# Changing a minibinder against a bacterial GIY-YIG nuclease family protein

The target is a bacterial GIY-YIG nuclease family protein.

Target sequence: MTPATPPEGLRRALAHAGLEAALPGPGDLDLLPGTAGAYALILNLEHGVRVDRPPSAAGTLPEGWYVYAGSARGPGGIRARLARHFRTEKRPHWHIDQLTCAPGVRLWGSPAPDIRECDLVAKMSRLESFRTALPGFGSSDCRTCKGHLLVWEAKAGPSAAVRGI

Starting binder sequence: MAISEEKRKKFLSLLMIALEEDDEKDVKKLHDYVETLSKEERKELAKEVEKIKNNYLKEESGHMEPDGVPFYKEFFDNLLERLKKD

Predicted structure:
């Protein structure tokens, strides 16, 4: 069987939120920009993952498809940050490392250099197929978002349906 | 006196790798390159690294484990010490 790849419904939902449908993985780093900006990290959790840190955003994530919104403003920009996220063996200095170092996780990245991180989350959160996975996770810098880790769930009907329509 | 753009870009590339790859080999390559630079070139880079350090810690600390801020602060302070030595 072929390893899991992002479902077409997820790709369409990301595109509706302003992200590119092509999702570079670990073998595709040269397709990612070296500029600063926001990005989406797409995660497929093959197994459930317990998240303990920060304590204010702790919980258990079942297997499934998740999207984490972040920003890269250091040297090497989005490409360098996503390259680090794509490595599964590293010292876990970041809260997101609980997920990117999880056994069986598979990862893709989508640059969003022209969108603010919080605005990216807001765009995805308006879609019925996304909901907050862990309230408060990744959103310490944000006053409006419930969390910057979203779970994607396939829905009956259009994959890009907006909430309340 | 001023560091050339070519040397500045090489330094920043090595810094990026050492910062994001989390490999002692890459930190050594960065430090070795710093040793090839003049005192004046190192002082100029130190000003830029101070700005990079402050922005990095400000923007990223909310996403780090408790050991993360000290880890990256030590990384930058160690680099700055080498850049500023006589």
């Amino acid at each position: 069987m072929t390893p899991a790849t992002p479902p077409e419904g997820l790709r369409r939902a990301l595109a509706h939120a302003g992200l590119e449908a092509a999702l570079p993985g670990p073998g595709d780093l040269d397709l990612l920009p070296g500029t600063a900006g926001a990005y989406a990290l797409i995660l497929n959790l093959e197994h459930g993952v317990r998240v303990d840190r920060p304590p204010s955003a702790a919980g258990t994530l079942p297997e499934g498809w998740y999207v984490y919104a972040g920003s890269a403003r250091g040297p090497g920009g989005i490409r360098a940050r996503l390259a680090r996220h794509f490595r599964t063996e590293k010292r876990p200095h970041w809260h997101i490392d609980q997920l990117t170092c999880a056994p069986g996780v598979r990862l893709w990245g989508s640059p969003a250099p022209d969108i603010r991180e919080c605005d990216l989350v807001a765009k995805m959160s308006r879609l019925e197929s996304f909901r907050t996975a862990l309230p408060g996770f990744g959103s310490s810098d944000c006053r409006t978002c419930k969390g910057h880790l979203l779970v994607w769930e396939a829905k009956a009907g259009p994959s890009a349906a907006v909430r309340g329509i | 006196m001023a560091i050339s753009e070519e040397k500045r870009k090489k330094f920043l590339s090595l810094l990026m790798i050492a910062l994001e790859e989390d490999d002692e080999k890459d930190v050594k390559k960065l430090h070795d390159y710093v040793e090839t630079l003049s005192k004046e070139e190192r002082k100029e880079l130190a000003k830029e690294v101070e700005k990079i350090k402050n922005n990095y810690l400000k923007e990223e600390s909310g996403h780090m484990e408790p050991d993360g801020v000290p880890f990256y602060k030590e990384f930058f302070d160690n680099l700055l010490e080498r850049l500023k030595k006589d």

Every structure and binding outcome described here comes from computational prediction, not from measurement.

## Tyr56 to Phe and His63 to Gly

The first variant changes Tyr56 to Phe and His63 to Gly, both in the binder's third helix, and predicted affinity rises. Phe56 packs against target Trp94, as the tyrosine did. Gly63 gives up the histidine's packing on target Trp94 and Gly138, but keeps its backbone hydrogen bonding to His95 and adds to it. Nearby, binder Glu60 gains a hydrogen bond to the backbone of target Arg73.

Removing a side chain may let the backbones fit more closely, though neither change is tested alone. Both carry forward into the baseline, the best design so far.

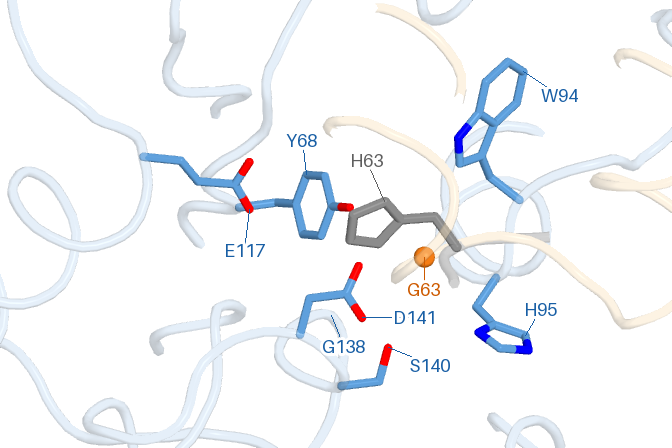
His63 to Gly near target Trp94, His95 and Gly138, with the old side chain in gray, the new residue in orange and target residues in blue. In every panel, a dashed line is a polar contact in that particular model; the discussion ignores those that don't recur across predictions.

## Glu20 to Lys

Changing Glu20 to Lys in the binder's first helix lowers predicted affinity sharply. The glutamate forms a salt bridge with target Arg81, packs against Ala80 and Arg81, and hydrogen-bonds through its backbone to Arg87. With lysine, no reliable bound arrangement emerges. A positive charge is probably unwelcome among these arginines, and the baseline keeps Glu20.

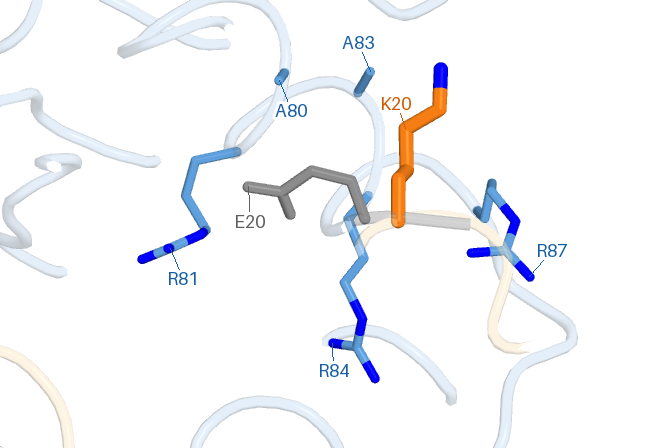
Glu20 to Lys beside target Ala80, Arg81, Arg84 and Arg87.

## Glu59 to Phe and Tyr72 to Arg

With Glu59 changed to Phe and Tyr72 to Arg, the binder ranks far lower. In the baseline, Glu59 in the third helix rests on target Arg73, while Tyr72 in the fourth lies against target His93 and Trp94. The variant cannot be placed confidently on the target. Lost aromatic packing at 72 or excess bulk at 59 could be responsible, and neither change is kept.

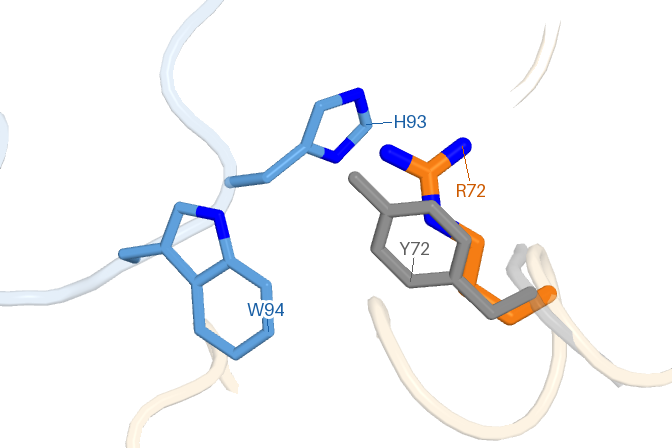
Tyr72 to Arg next to target His93 and Trp94.

## Leu12 to Glu

The variant with Leu12 changed to Glu is predicted to bind worse. This first-helix leucine only grazes target Pro75, and the glutamate makes no consistent contact with the target. Binder Glu20 also loses its packing on target Arg81. A charge here may unsettle the helix or its approach to the nonpolar proline, so Leu12 stays.

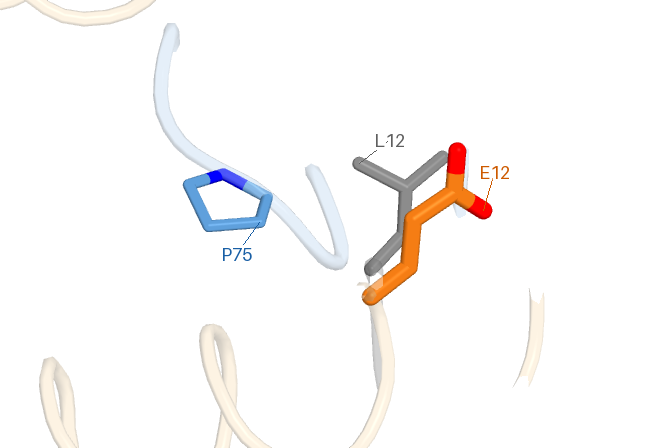
Leu12 to Glu near target Pro75.

## Glu60 to Phe

Predicted binding is greatly reduced when Glu60, in the third helix, changes to Phe. The glutamate packs on target Ala72 and Arg73, accepts a hydrogen bond from the Arg73 backbone and forms a salt bridge with Arg81. A phenyl ring can make neither polar interaction, which plausibly explains why the predicted complex becomes uncertain. The baseline is unchanged.

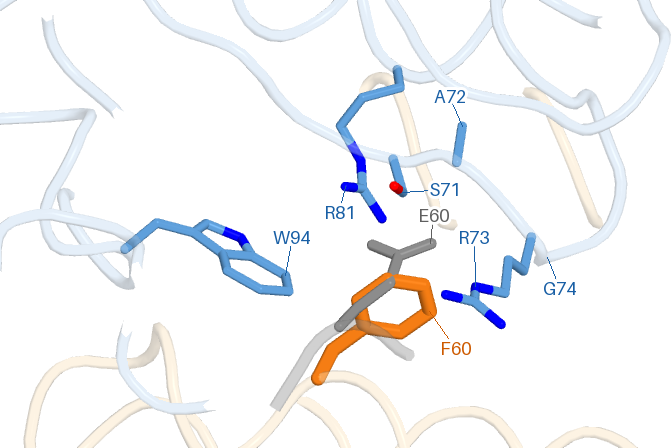
Glu60 to Phe among target Ala72, Arg73, Arg81 and Trp94.

## Glu60 to Gln and Glu65 to Lys

This variant pairs Glu60 to Gln with Glu65 to Lys, and its predicted affinity is much lower. Gln60 hydrogen-bonds to target Arg81 and touches Trp94, but the salt bridge and the bond to the Arg73 backbone are gone.

In the loop after the binder's third helix, Lys65 retains the glutamate's packing on target Arg53, His93, Trp94 and His95. It loses the salt bridge to Arg53 and gains a hydrogen bond to the Pro92 backbone. Making the binder more positive against an arginine-rich surface is the likely cost, though the share of each change is unknown. Both are dropped.

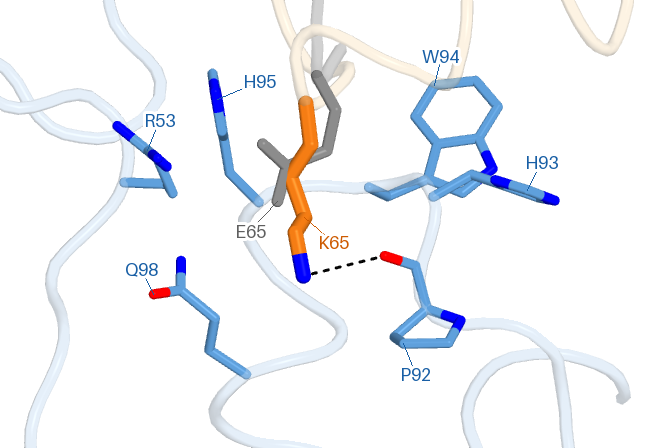
Glu65 to Lys beside target Arg53, Pro92, His93, Trp94 and His95.

## Glu60 to Ile and Gly68 to Leu

Changing Glu60 to Ile together with Gly68 to Leu makes predicted affinity fall steeply. No dependable pose remains. Isoleucine cannot reproduce the glutamate's polar bonds to target Arg73 and Arg81. Gly68, in the binder's fourth helix, just brushes target His93, so a leucine might also crowd that ring. Neither change is retained.

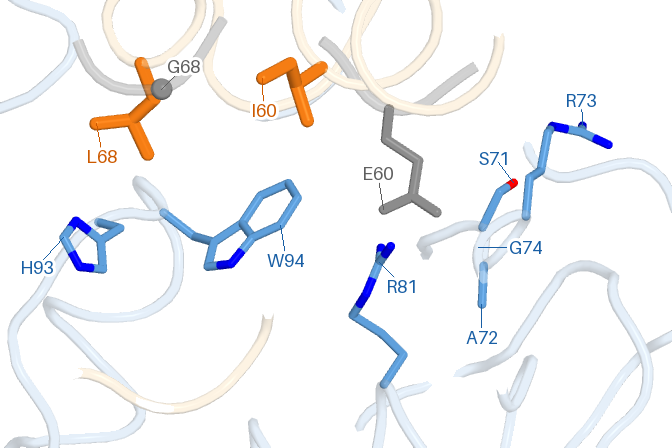
Glu60 to Ile and Gly68 to Leu, with target Arg73, Arg81, His93 and Trp94.

## Leu15 to Val and Phe71 to Leu

A variant combining Leu15 to Val and Phe71 to Leu is predicted to bind much worse. Val15 in the first helix still meets target Pro75, and Leu71 in the fourth still meets His93, but both side chains are smaller. Binder Met16 loses contact with target Gly76, and Glu20 trades its packing on Ala80 and Arg81 for packing and a salt bridge with Arg84. Reduced bulk at either site may let the binder shift. The baseline stands.

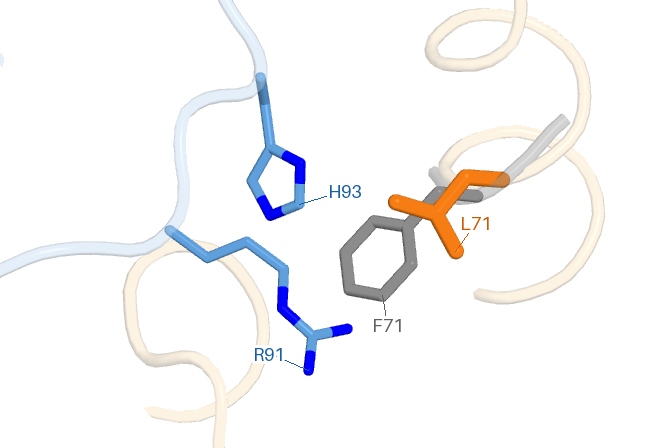
Phe71 to Leu near target Arg91 and His93.

## Glu59 to Ser

Changing Glu59 to Ser alone reduces predicted binding. Serine still touches target Arg73, but binder Glu60 stops packing on that arginine, and Glu20 stops packing on Arg81. The short, polar side chain probably offers Arg73 too little surface, and it is not adopted.

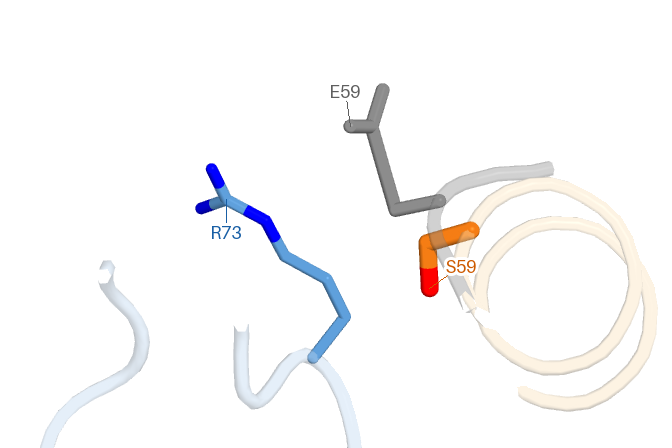
Glu59 to Ser beside target Arg73.

## Met64 to Ile

The binder ranks much lower with Met64 changed to Ile. Both residues pack on target Trp94 from the loop after the third helix, so the contacts do little to explain a drop this large. Isoleucine branches close to the backbone and may fit this loop less comfortably than flexible methionine. Met64 remains.

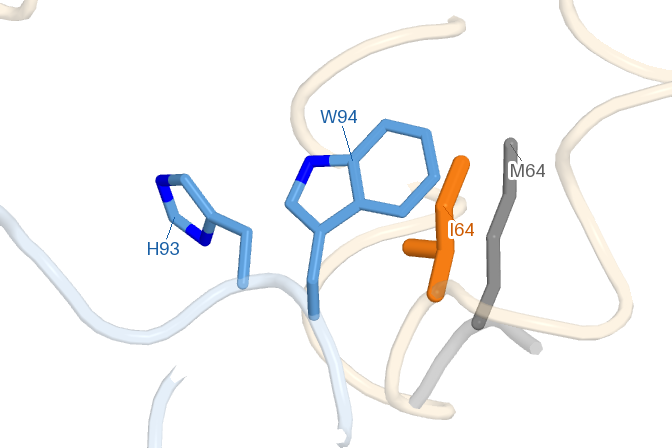
Met64 to Ile next to target His93 and Trp94.

## Glu59 to Val

When Glu59 changes to Val, predicted affinity is higher. Valine packs on target Arg73, as glutamate and serine did, and no other contacts change. Arginine has a hydrocarbon stretch below its charged tip, and a compact nonpolar group may cover it better than either polar residue. Val59 joins the baseline.

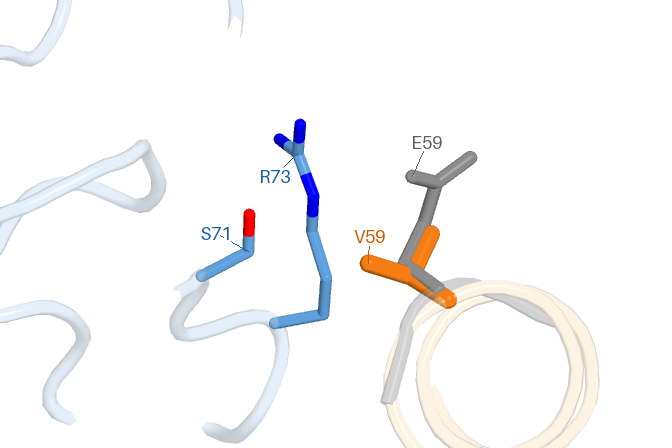
Glu59 to Val near target Ser71 and Arg73.

## Glu65 to Tyr

Changing Glu65 to Tyr gives a far lower predicted affinity. The glutamate nestles among target Arg53, His93, Trp94 and His95, with a salt bridge to Arg53 and a backbone hydrogen bond to His93. With tyrosine, the prediction does not settle on a trustworthy complex. The ring may be too large for this space, and the baseline keeps Glu65.

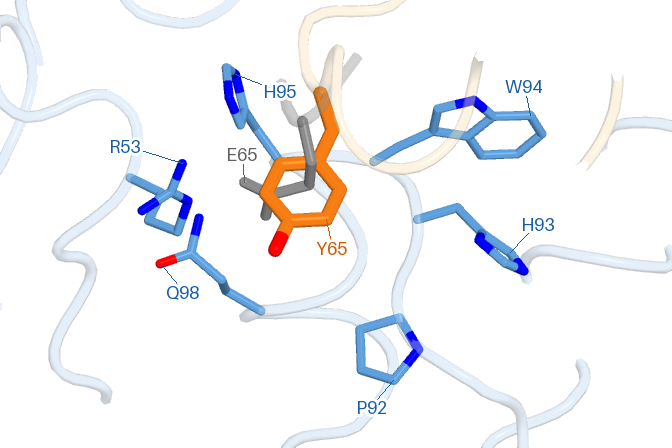
Glu65 to Tyr among target Arg53, His93, Trp94 and His95.

## Leu15 to Phe

With Leu15 changed to Phe, predicted binding is greatly improved. Phe15 packs on target Pro75, as leucine did. Around it, binder Ile52 gains contact with Pro75 while Leu19 loses it, and Phe56 now reaches target Arg73. Aromatic faces stack well on proline rings, and the larger side chain may help the first and third helices settle around this target loop. Phe15 is carried forward.

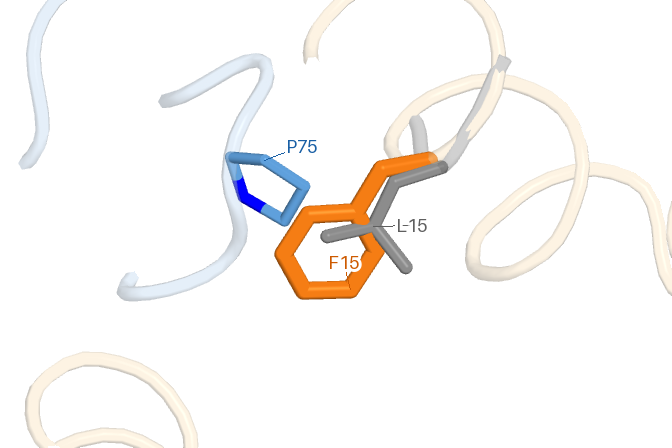
Leu15 to Phe against target Pro75.

## Met16 to Ser

Changing the neighboring Met16 to Ser leaves predicted binding essentially unchanged. Methionine lies across target Pro75, Gly76 and Ala80. Serine keeps the Pro75 contact and replaces the remaining packing with a hydrogen bond to the Gly76 backbone. The gain and loss appear to balance, and Met16 stays in the baseline.

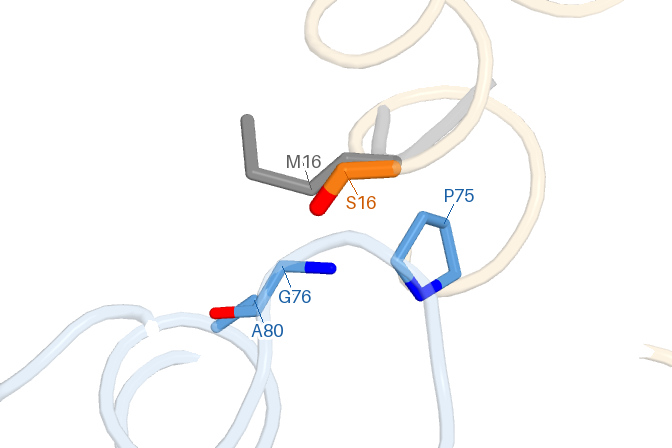
Met16 to Ser beside target Pro75, Gly76 and Ala80.

## Glu65 to Asp

The variant with Glu65 changed to Asp ranks about level with the baseline. Aspartate preserves the salt bridge to target Arg53 and the backbone hydrogen bond to His93, but no longer packs on Trp94 or His95. That packing seems dispensable when the other interactions hold. The baseline retains glutamate.

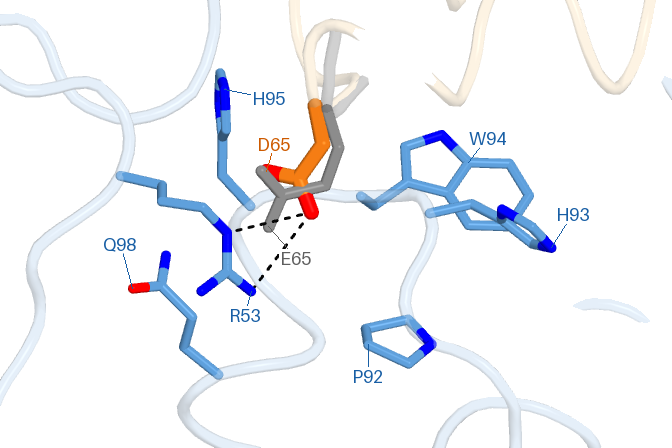
Glu65 to Asp with target Arg53, His93, Trp94 and His95.

## Glu65 to Thr

Predicted affinity holds roughly steady when Glu65 changes to Thr. Threonine loses contact with target Arg53, salt bridge included. It still packs on His93, Trp94 and His95, keeps the backbone hydrogen bond to His93 and adds another bond to that residue's backbone. Negative charge therefore appears optional here, given a small polar residue that fits. Glu65 is kept.

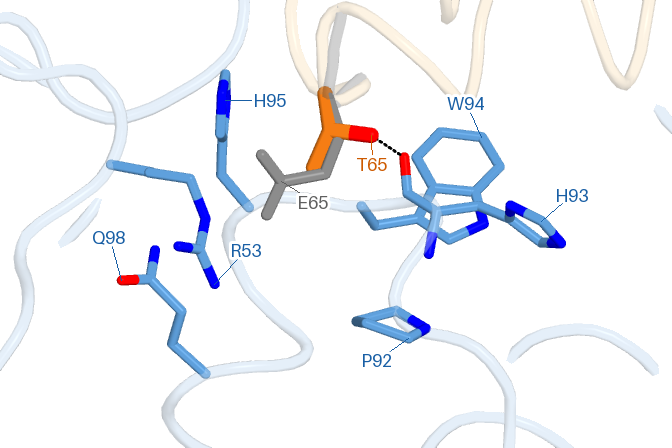
Glu65 to Thr near target Arg53, His93, Trp94 and His95.

## The final design

The best design overall carries Leu15 to Phe, Tyr56 to Phe, Glu59 to Val and His63 to Gly. It is predicted to bind far better than the starting binder, and its interface is modelled with confidence.

Final binder sequence: MAISEEKRKKFLSLFMIALEEDDEKDVKKLHDYVETLSKEERKELAKEVEKIKNNFLKVESGGMEPDGVPFYKEFFDNLLERLKKD

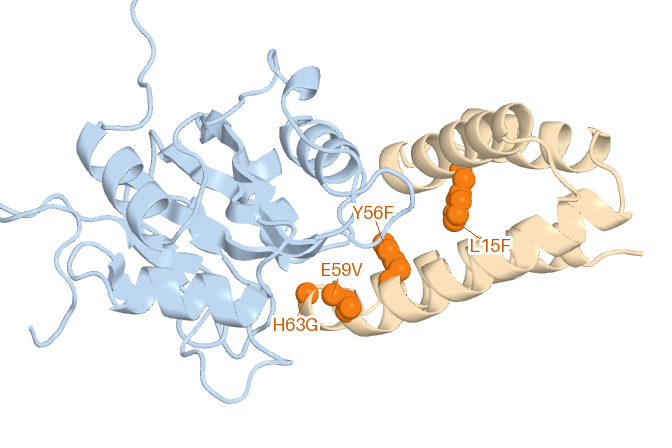
The whole final complex, with the target in pale blue, the binder in pale orange and side chains that differ from the start as orange spheres.

## What this target wants from a binder

The predictions favor nonpolar cover for the target loop containing Arg73 and Pro75. That means an aromatic ring at binder position 15, supported by Ile52, and a compact hydrophobic residue such as valine at 59. Position 16 accepts methionine or serine, while position 12 does better with leucine than with glutamate.

Target Arg81 is best met by glutamates at binder positions 20 and 60. Lysine at 20 and phenylalanine at 60 are each strongly disfavored. The other replacements at 60 also fare badly, though only in paired changes.

Along target His93, Trp94 and His95, the predictions favor backbone hydrogen bonds from binder positions 63 to 65, with methionine rather than isoleucine at 64. Phe56 and Gly63 help as a pair. Phe71 and Tyr72 supply aromatic packing and are worth keeping, although neither is tested alone. Position 65 accepts glutamate, aspartate or threonine. The changes to avoid are a bulky ring at 65, added positive charge facing the target's arginines and, probably, smaller side chains at 15 and 71.